Nanobody designs against archaeal translation initiation factor 1A

The starting design was a 123-residue nanobody, modelled against archaeal translation initiation factor 1A with its CDR2 and CDR3 loops forming most of the interface. No experiments lie behind this review: all structures and binding effects were computational predictions.

Target sequence: MGKRQIKNESALKKIKLPETQEEMFGRVIKMMGGENVMVKCSDNIARRGRIRGKLKRRVWIRDNDVVIIAPWEFGKEQRGDILWRYTLPQVDWLKQNKYIPLDF

Starting design: QVQLVESGGGLVQAGGSLRLSCAASGATFSTLAMTWFRQAPGKEREFVAAVRSSGRTTTYLPSVKGRFTISRDNAKNTVYLQMSSLKPEDTAVYYCGGVRPGAFFTPAFIDYWGQGTQVTVSS

Numbering is sequential along each chain and follows no antibody scheme. In the binder's CDR2, R52 formed a salt bridge with target D43, hydrogen-bonded to the backbone of target Q21 and lay against target M24. Nearby, S53 touched target Q21 and R56 rested on target F74. In CDR3, binder P101 met target T20 and Q21, while binder F104 sat among target F25, S42, I100, P101 and F104. Binder F105 leaned on target D43, and binder F109 covered the target loop from K98 to P101.

Each new design was made from, and compared with, the best one so far, called the template. Replacements were carried forward only when a design became the new template.

1. For the A33F and S53V design, binding was expected to be weaker than the template's. Binder A33 in CDR1 had only grazed target Q21, and binder S53 had rested against it. Both replacements added nonpolar bulk near this polar residue, which may have suited it poorly, but the complex could not be modelled with confidence and neither was tested alone.

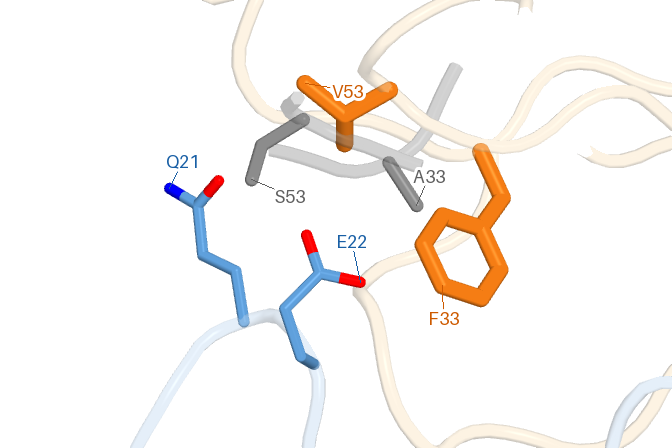
Binder S53V and A33F near target Q21 and E22, with old side chains in gray, new ones in orange and target residues in blue. Dashes in these pictures mark polar contacts in a single prediction; the text goes by what most predictions agree on, which may be fewer bonds.

2. Under F105Y, predicted affinity for the target went up. This CDR3 ring lay against target D43 both before and after. A hydroxyl may make the ring a better neighbour for an acidic group, although no new hydrogen bond appeared and the contacts did not explain the gain. This design became the template.

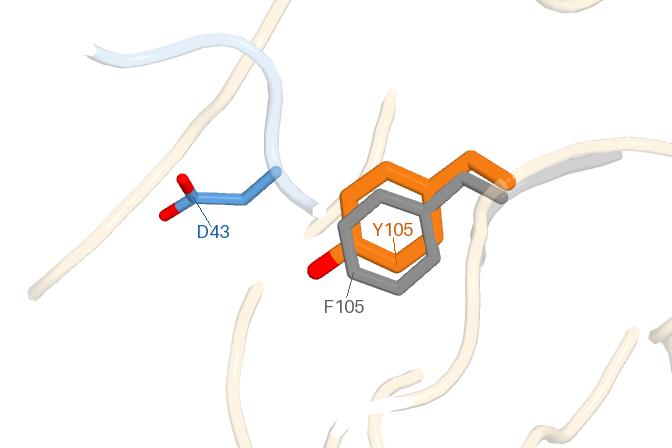
Binder F105Y beside target D43.

3. The design with L32P and F109Y was predicted to be strongly affinity-enhancing. Binder Y109 kept the ring's contact with target K98 through P101 and added hydrogen bonds to the backbone of target K98 and I100, which a phenylalanine side chain cannot make. In CDR1, P32 settled against target Q21, which leucine had only brushed. Binder S30 gained a hydrogen bond to target Q21 and the binder A103 backbone gained one to target S42, while binder P101 left target T20 and Q21. The new hydroxyl was a plausible contributor, but its effect could not be separated from the proline's. Both replacements entered the template.

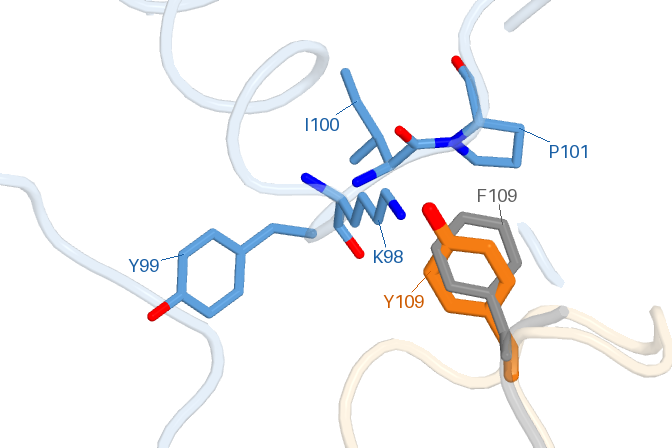
Binder F109Y with target K98, Y99, I100 and P101.

4. In the R52Y and Y109L design, modelled recognition of the target was far poorer. In the template, binder R52 made salt bridges to target E22 and D43 and bonded to the backbone of target Q21 and E22. Tyrosine lacks that positive charge, and leucine at 109 lacks the ring and hydroxyl that had engaged the target's K98 loop. No reliable pose emerged, and either loss could have been responsible.

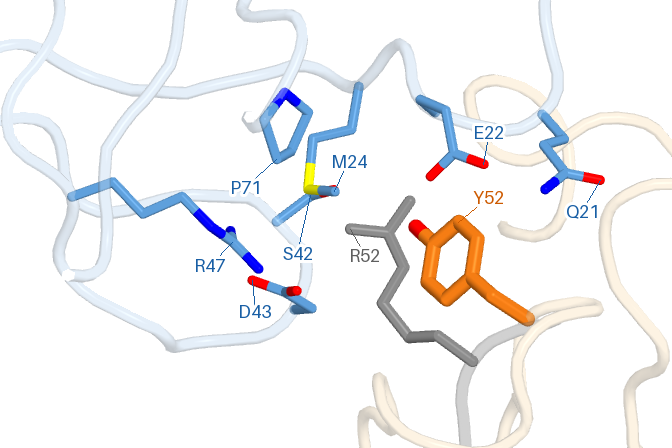
Binder R52Y among target Q21, E22, M24, D43 and R47.

5. The short version for T57S: likely no change in predicted binding. Binder T57 in CDR2 had only skimmed target D43, I45, R47 and E77, and serine skimmed the last three. Binder R56 also lost its contact with target F74. The threonine methyl apparently contributed little in this setting, and the template kept T57.

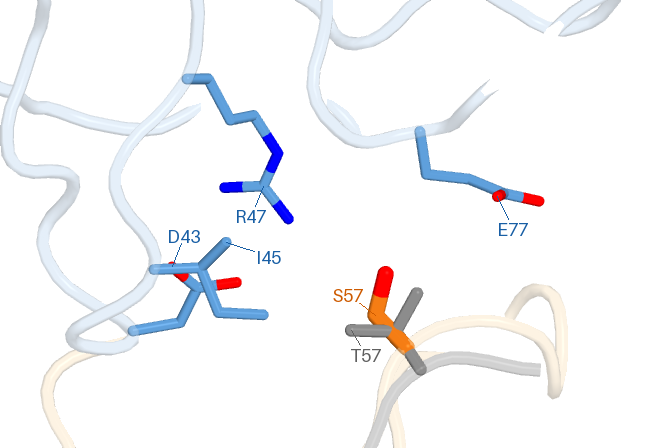
Binder T57S near target D43, I45, R47 and E77.

6. With S54T and G55L, binding was expected to be stronger than the template's. Neither CDR2 position had made steady contact before. Binder T54 now hydrogen-bonded to target Q21, and both new residues touched target E22 and bonded to it through their backbones. Binder L55 also reached target P71, E73 and F74, where the proline and phenylalanine offered nonpolar surface suited to leucine. Binder T57 came to rest on target I45, while binder S53 gave up hydrogen bonds to target Q21 and E22 and binder R56 left target F74. The new contacts seemingly outweighed those lost, and the pair joined the template.

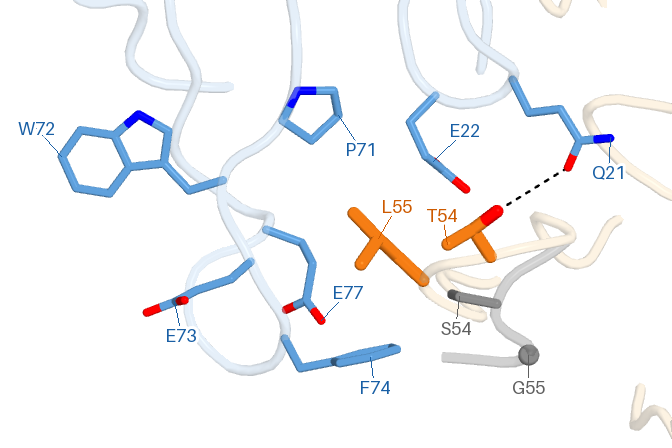
Binder G55L and S54T with target Q21, E22, P71, E73 and F74, the old binder laid onto the new pose.

7. Under R52Y and T54M, computed affinity went down sharply. The replacements removed binder R52's charge from the acidic target pair E22 and D43, along with the T54 hydroxyl that had bonded to target Q21. The binder could no longer be placed with confidence, perhaps because CDR2 had lost too much of its polar match to the target.

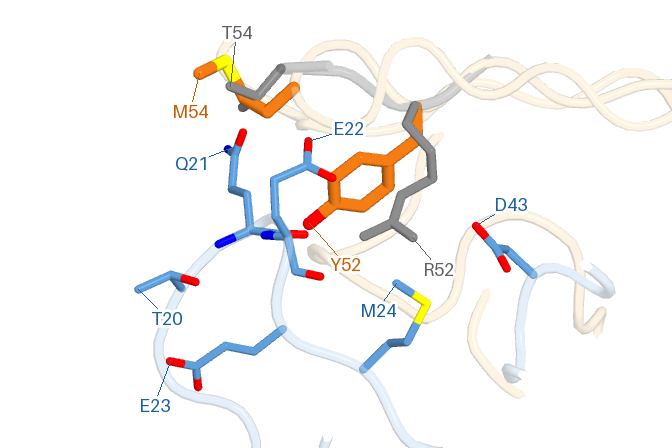
Binder R52Y and T54M laid onto the earlier design's pose, with target T20 through M24 and D43.

8. The P32Y and R52S design was predicted to be strongly affinity-lowering. Binder P32 made only glancing contact with target Q21 in this template, and tyrosine would need much more room. Serine at 52 is short and neutral, so it could not reproduce the salt bridges to target E22 and D43. Without a dependable pose, the share due to each replacement remained unknown.

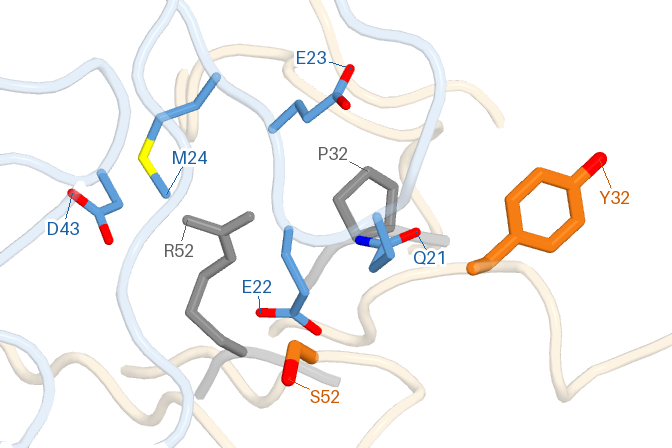
Binder R52S and P32Y near target Q21 through M24 and D43.

9. In the T54L and G102A design, predicted recognition was much poorer. Binder L54 still touched target E22 but lost threonine's hydrogen bond to target Q21 and its backbone bond to target E22. In CDR3, the G102 backbone had bonded to target S42, and alanine exchanged that for contact with target F25. Both replacements thus lost hydrogen bonds while adding nonpolar bulk, apparently a poor trade, even though binder R52 no longer sat close to the like charge of target R47.

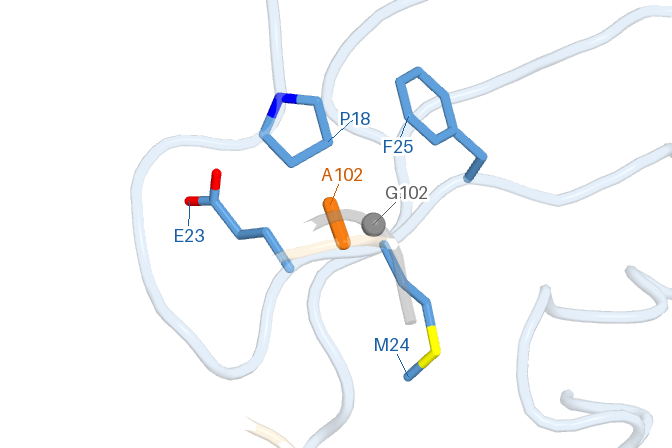
Binder G102A with target P18, E23, M24 and F25.

10. The prediction for S30D and R100Y, in short: likely much worse binding. Binder D30 lost serine's hydrogen bond to target Q21, and binder Y100 lost arginine's bond to the target K98 backbone, merely brushing target R4. The binder shifted, breaking the salt bridge from its R52 to target D43 and the bond from its T54 to target Q21. Both replacements made the binder more negative, which may have been unfavorable near so many acidic target residues.

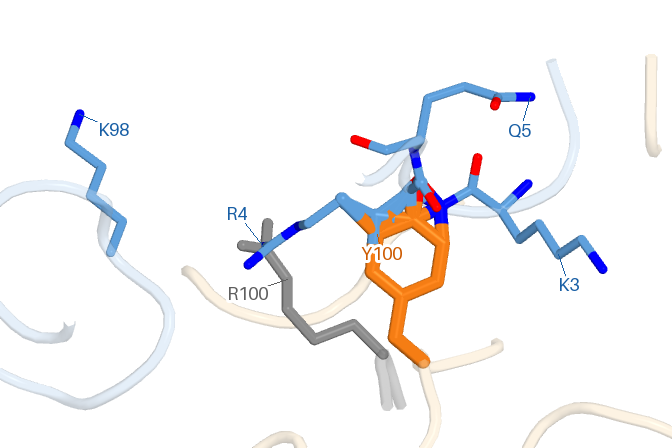
Binder R100Y with target K3, R4, Q5 and K98.

11. For S53T with Y109W, binding was expected to be far weaker than the template's. Binder W109 still covered target K98 through P101, but made neither of tyrosine's hydrogen bonds to that backbone. Binder T53 lost serine's faint contact with target Q21 and E22, and neighbouring T54 lost its bond to target Q21. A larger ring seemed no substitute for the hydroxyl, though the CDR2 disturbance may also have mattered.

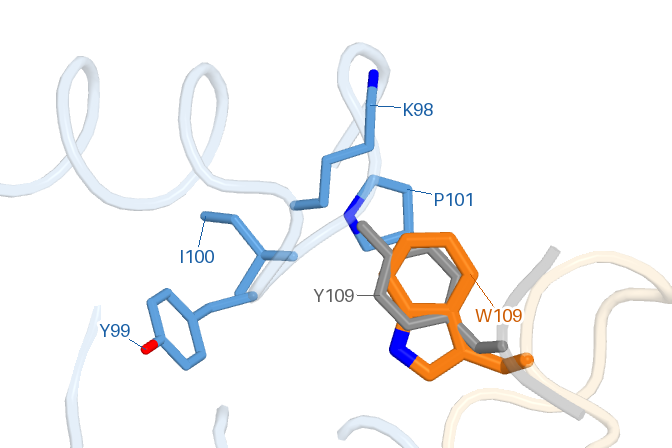
Binder Y109W beside target K98 through P101.

12. Under T57Q and Y109K, predicted affinity fell steeply. Binder T57 had rested on target I45, and binder Y109 had lain along the target's K98 loop. Glutamine is longer and more polar than threonine, while lysine put a flexible, positive chain where a flat ring had adjoined target K98. Charge repulsion was possible, but no trustworthy pose was available to check it.

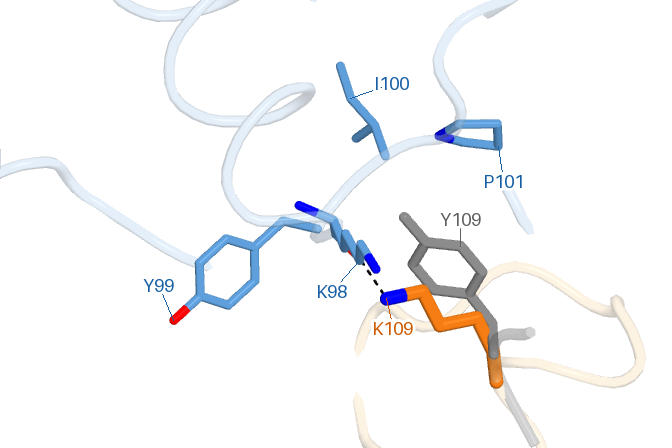
Binder Y109K with target K98, Y99, I100 and P101.

13. The L55W and Y109N design was computed to be strongly affinity-lowering. Tryptophan may have been too large for the place binder L55 occupied against target P71, E73 and F74. Asparagine can form hydrogen bonds, but probably lacked the reach and surface that tyrosine brought to target K98 and I100. The binder's placement was too uncertain to distinguish these explanations.

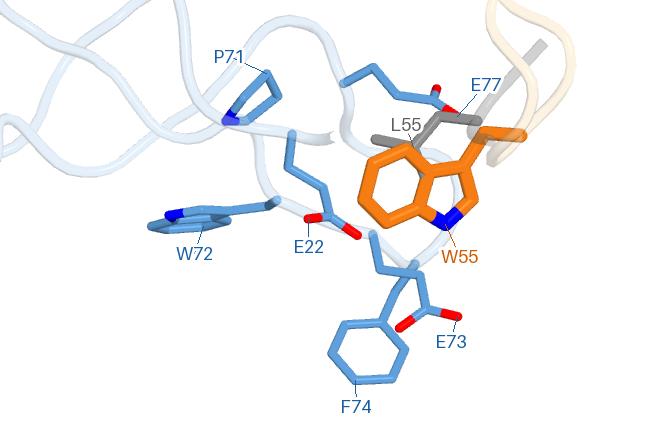
Binder L55W near target E22, P71 through F74, and E77.

14. In the R52I design, modelled recognition of the target was far poorer. Isoleucine might in principle have kept nonpolar contact with target M24, but it could supply neither the salt bridges to target E22 and D43 nor arginine's hydrogen bonds to the target backbone. No convincing complex was found. As a lone replacement, this gave the clearest evidence that the predicted interface depended on binder R52.

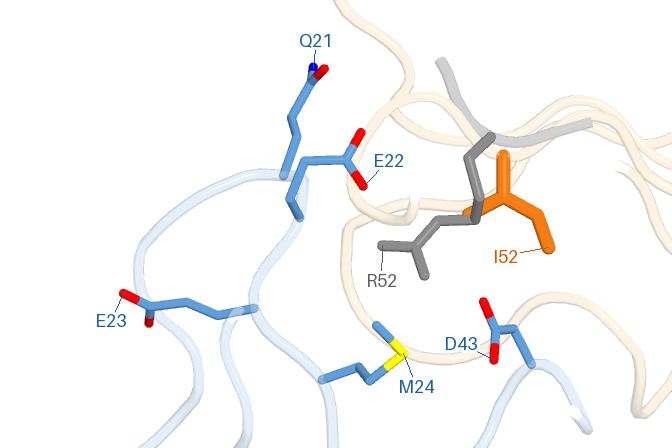
Binder R52I laid onto the earlier design's pose, with target Q21 through M24 and D43.

15. The short version for R100Q and Y105F: much worse predicted binding. Binder Q100 only grazed target K98, whose backbone the longer arginine had hydrogen-bonded. Binder F105 lay on target D43 just as tyrosine had. Elsewhere, binder L55 gained contact and a backbone hydrogen bond with target K76, and binder T57 moved from target I45 to E77. Reversing the gain of design 2 probably cost something, and the lost bond at 100 may have added to it.

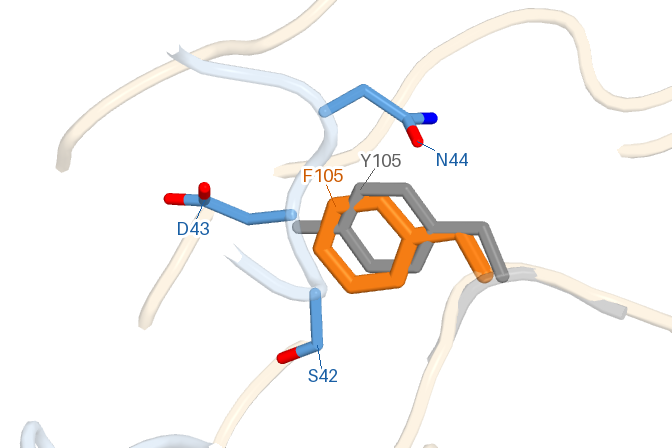
Binder Y105F beside target S42, D43 and N44.

16. For Y105D alone, binding was expected to be far weaker than the template's. The replacement removed the ring that had rested on target D43 and introduced a negative charge beside that acidic residue. Lost surface contact and repulsion were both plausible causes, although the model gave no dependable pose.

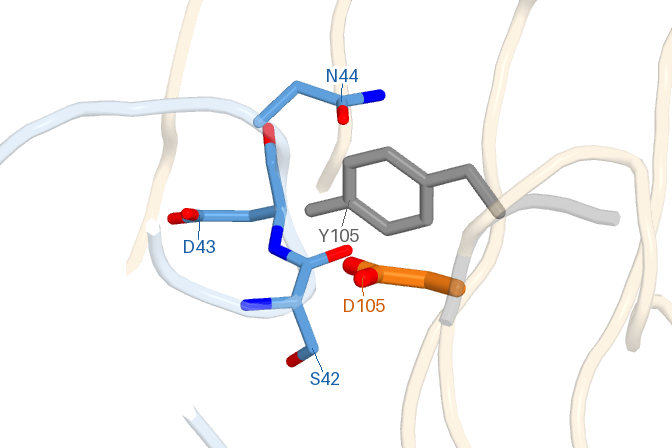
Binder Y105D with target S42, D43 and N44.

17. Under T59S and F104L, computed affinity dropped a long way. In CDR2, S59 preserved threonine's hydrogen bond to the target D43 backbone. Binder L104 kept contact with target S42, I100, P101 and F104, but no longer reached target F25. Incomplete filling of this largely hydrophobic site was the more visible explanation, though F104L was not tested separately.

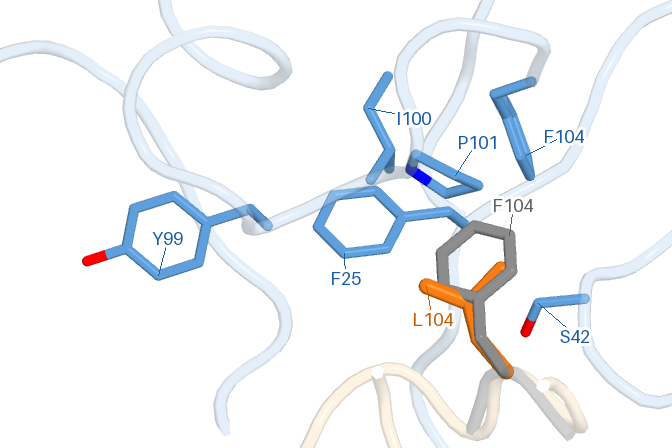
Binder F104L among target F25, S42, Y99, I100, P101 and F104.

18. The T31V and F104S design was predicted to be strongly affinity-lowering. Binder T31 in CDR1 had scarcely touched target Q21, whereas binder F104 had nestled among target F25, I100, P101 and F104. A small, polar serine would probably leave that nonpolar surface uncovered. The complex could not be modelled reliably, and a contribution from T31V remained possible.

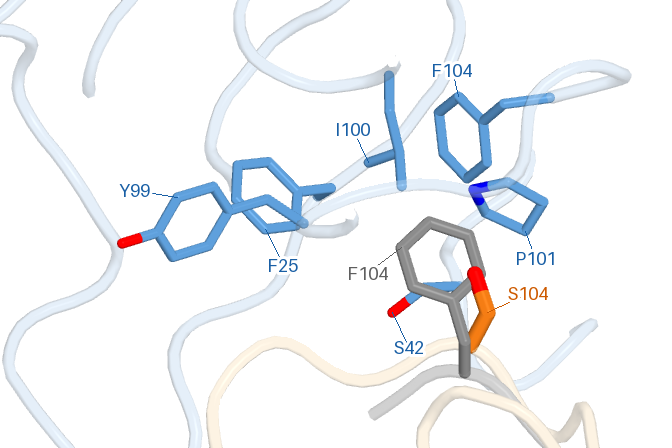
Binder F104S with target F25, S42, Y99, I100, P101 and F104.

19. In the L55G and Y109G design, predicted recognition was much poorer. Neither glycine held steady contact, so the binder lost what L55 had provided around target E22 and F74 and what Y109 had provided along target K98 through P101. Hydrogen bonds from binder R52 and T54 to target Q21, and from binder R100 to target K98, also disappeared, although binder P32 moved against target Q21. The two side chains may have helped hold their neighbours in place.

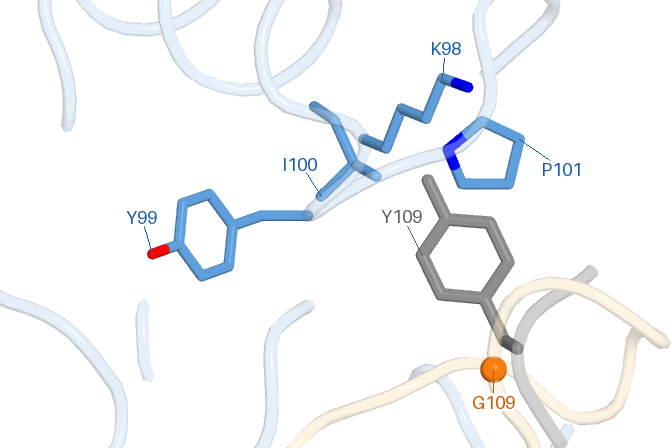
Binder Y109G beside target K98 through P101.

The best design overall was design 6, which carried L32P, S54T, G55L, F105Y and F109Y. It was predicted to bind far better than the starting design, and its interface was modelled with confidence.

Final design: QVQLVESGGGLVQAGGSLRLSCAASGATFSTPAMTWFRQAPGKEREFVAAVRSTLRTTTYLPSVKGRFTISRDNAKNTVYLQMSSLKPEDTAVYYCGGVRPGAFYTPAYIDYWGQGTQVTVSS

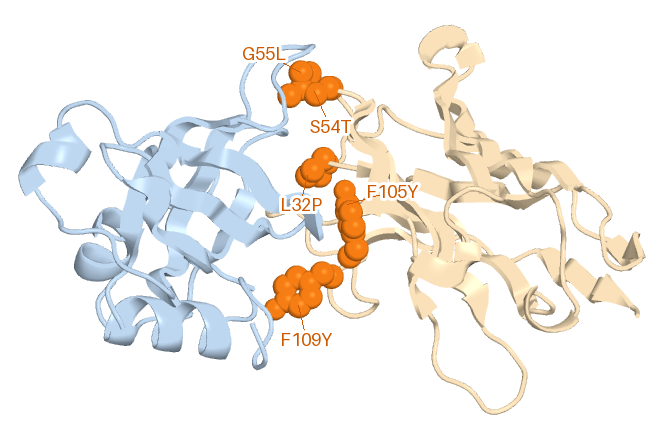
The whole final complex, with the target in pale blue, the binder in pale orange and side chains that differ from the start as orange spheres.

The predictions favored a binder that engaged both the acidic patch at target E22 and D43 and the nonpolar surface around target F25, I100 and P101. The firmest evidence, from single replacements, supported arginine at binder position 52 to bridge the acidic pair, and an aromatic ring at 105, preferably tyrosine, against target D43. Paired replacements pointed to phenylalanine at binder 104 to fill the hydrophobic site, and to tyrosine at 109 to cover the target's K98 loop while bonding to its backbone.

Around that core, and again on paired evidence, the predictions favored threonine at binder 54 for its bond to target Q21, leucine at 55 against target P71 and F74, and proline at 32. They also supported keeping binder S30, R100 and G102, each of which supplied a hydrogen bond, while position 57 tolerated serine in an earlier template. They argued against an uncharged residue at binder 52, an acid at 105, smaller side chains at 104, any tested alternative to tyrosine at 109, and giving up the hydrogen bonds at 54 and 102 for nonpolar bulk.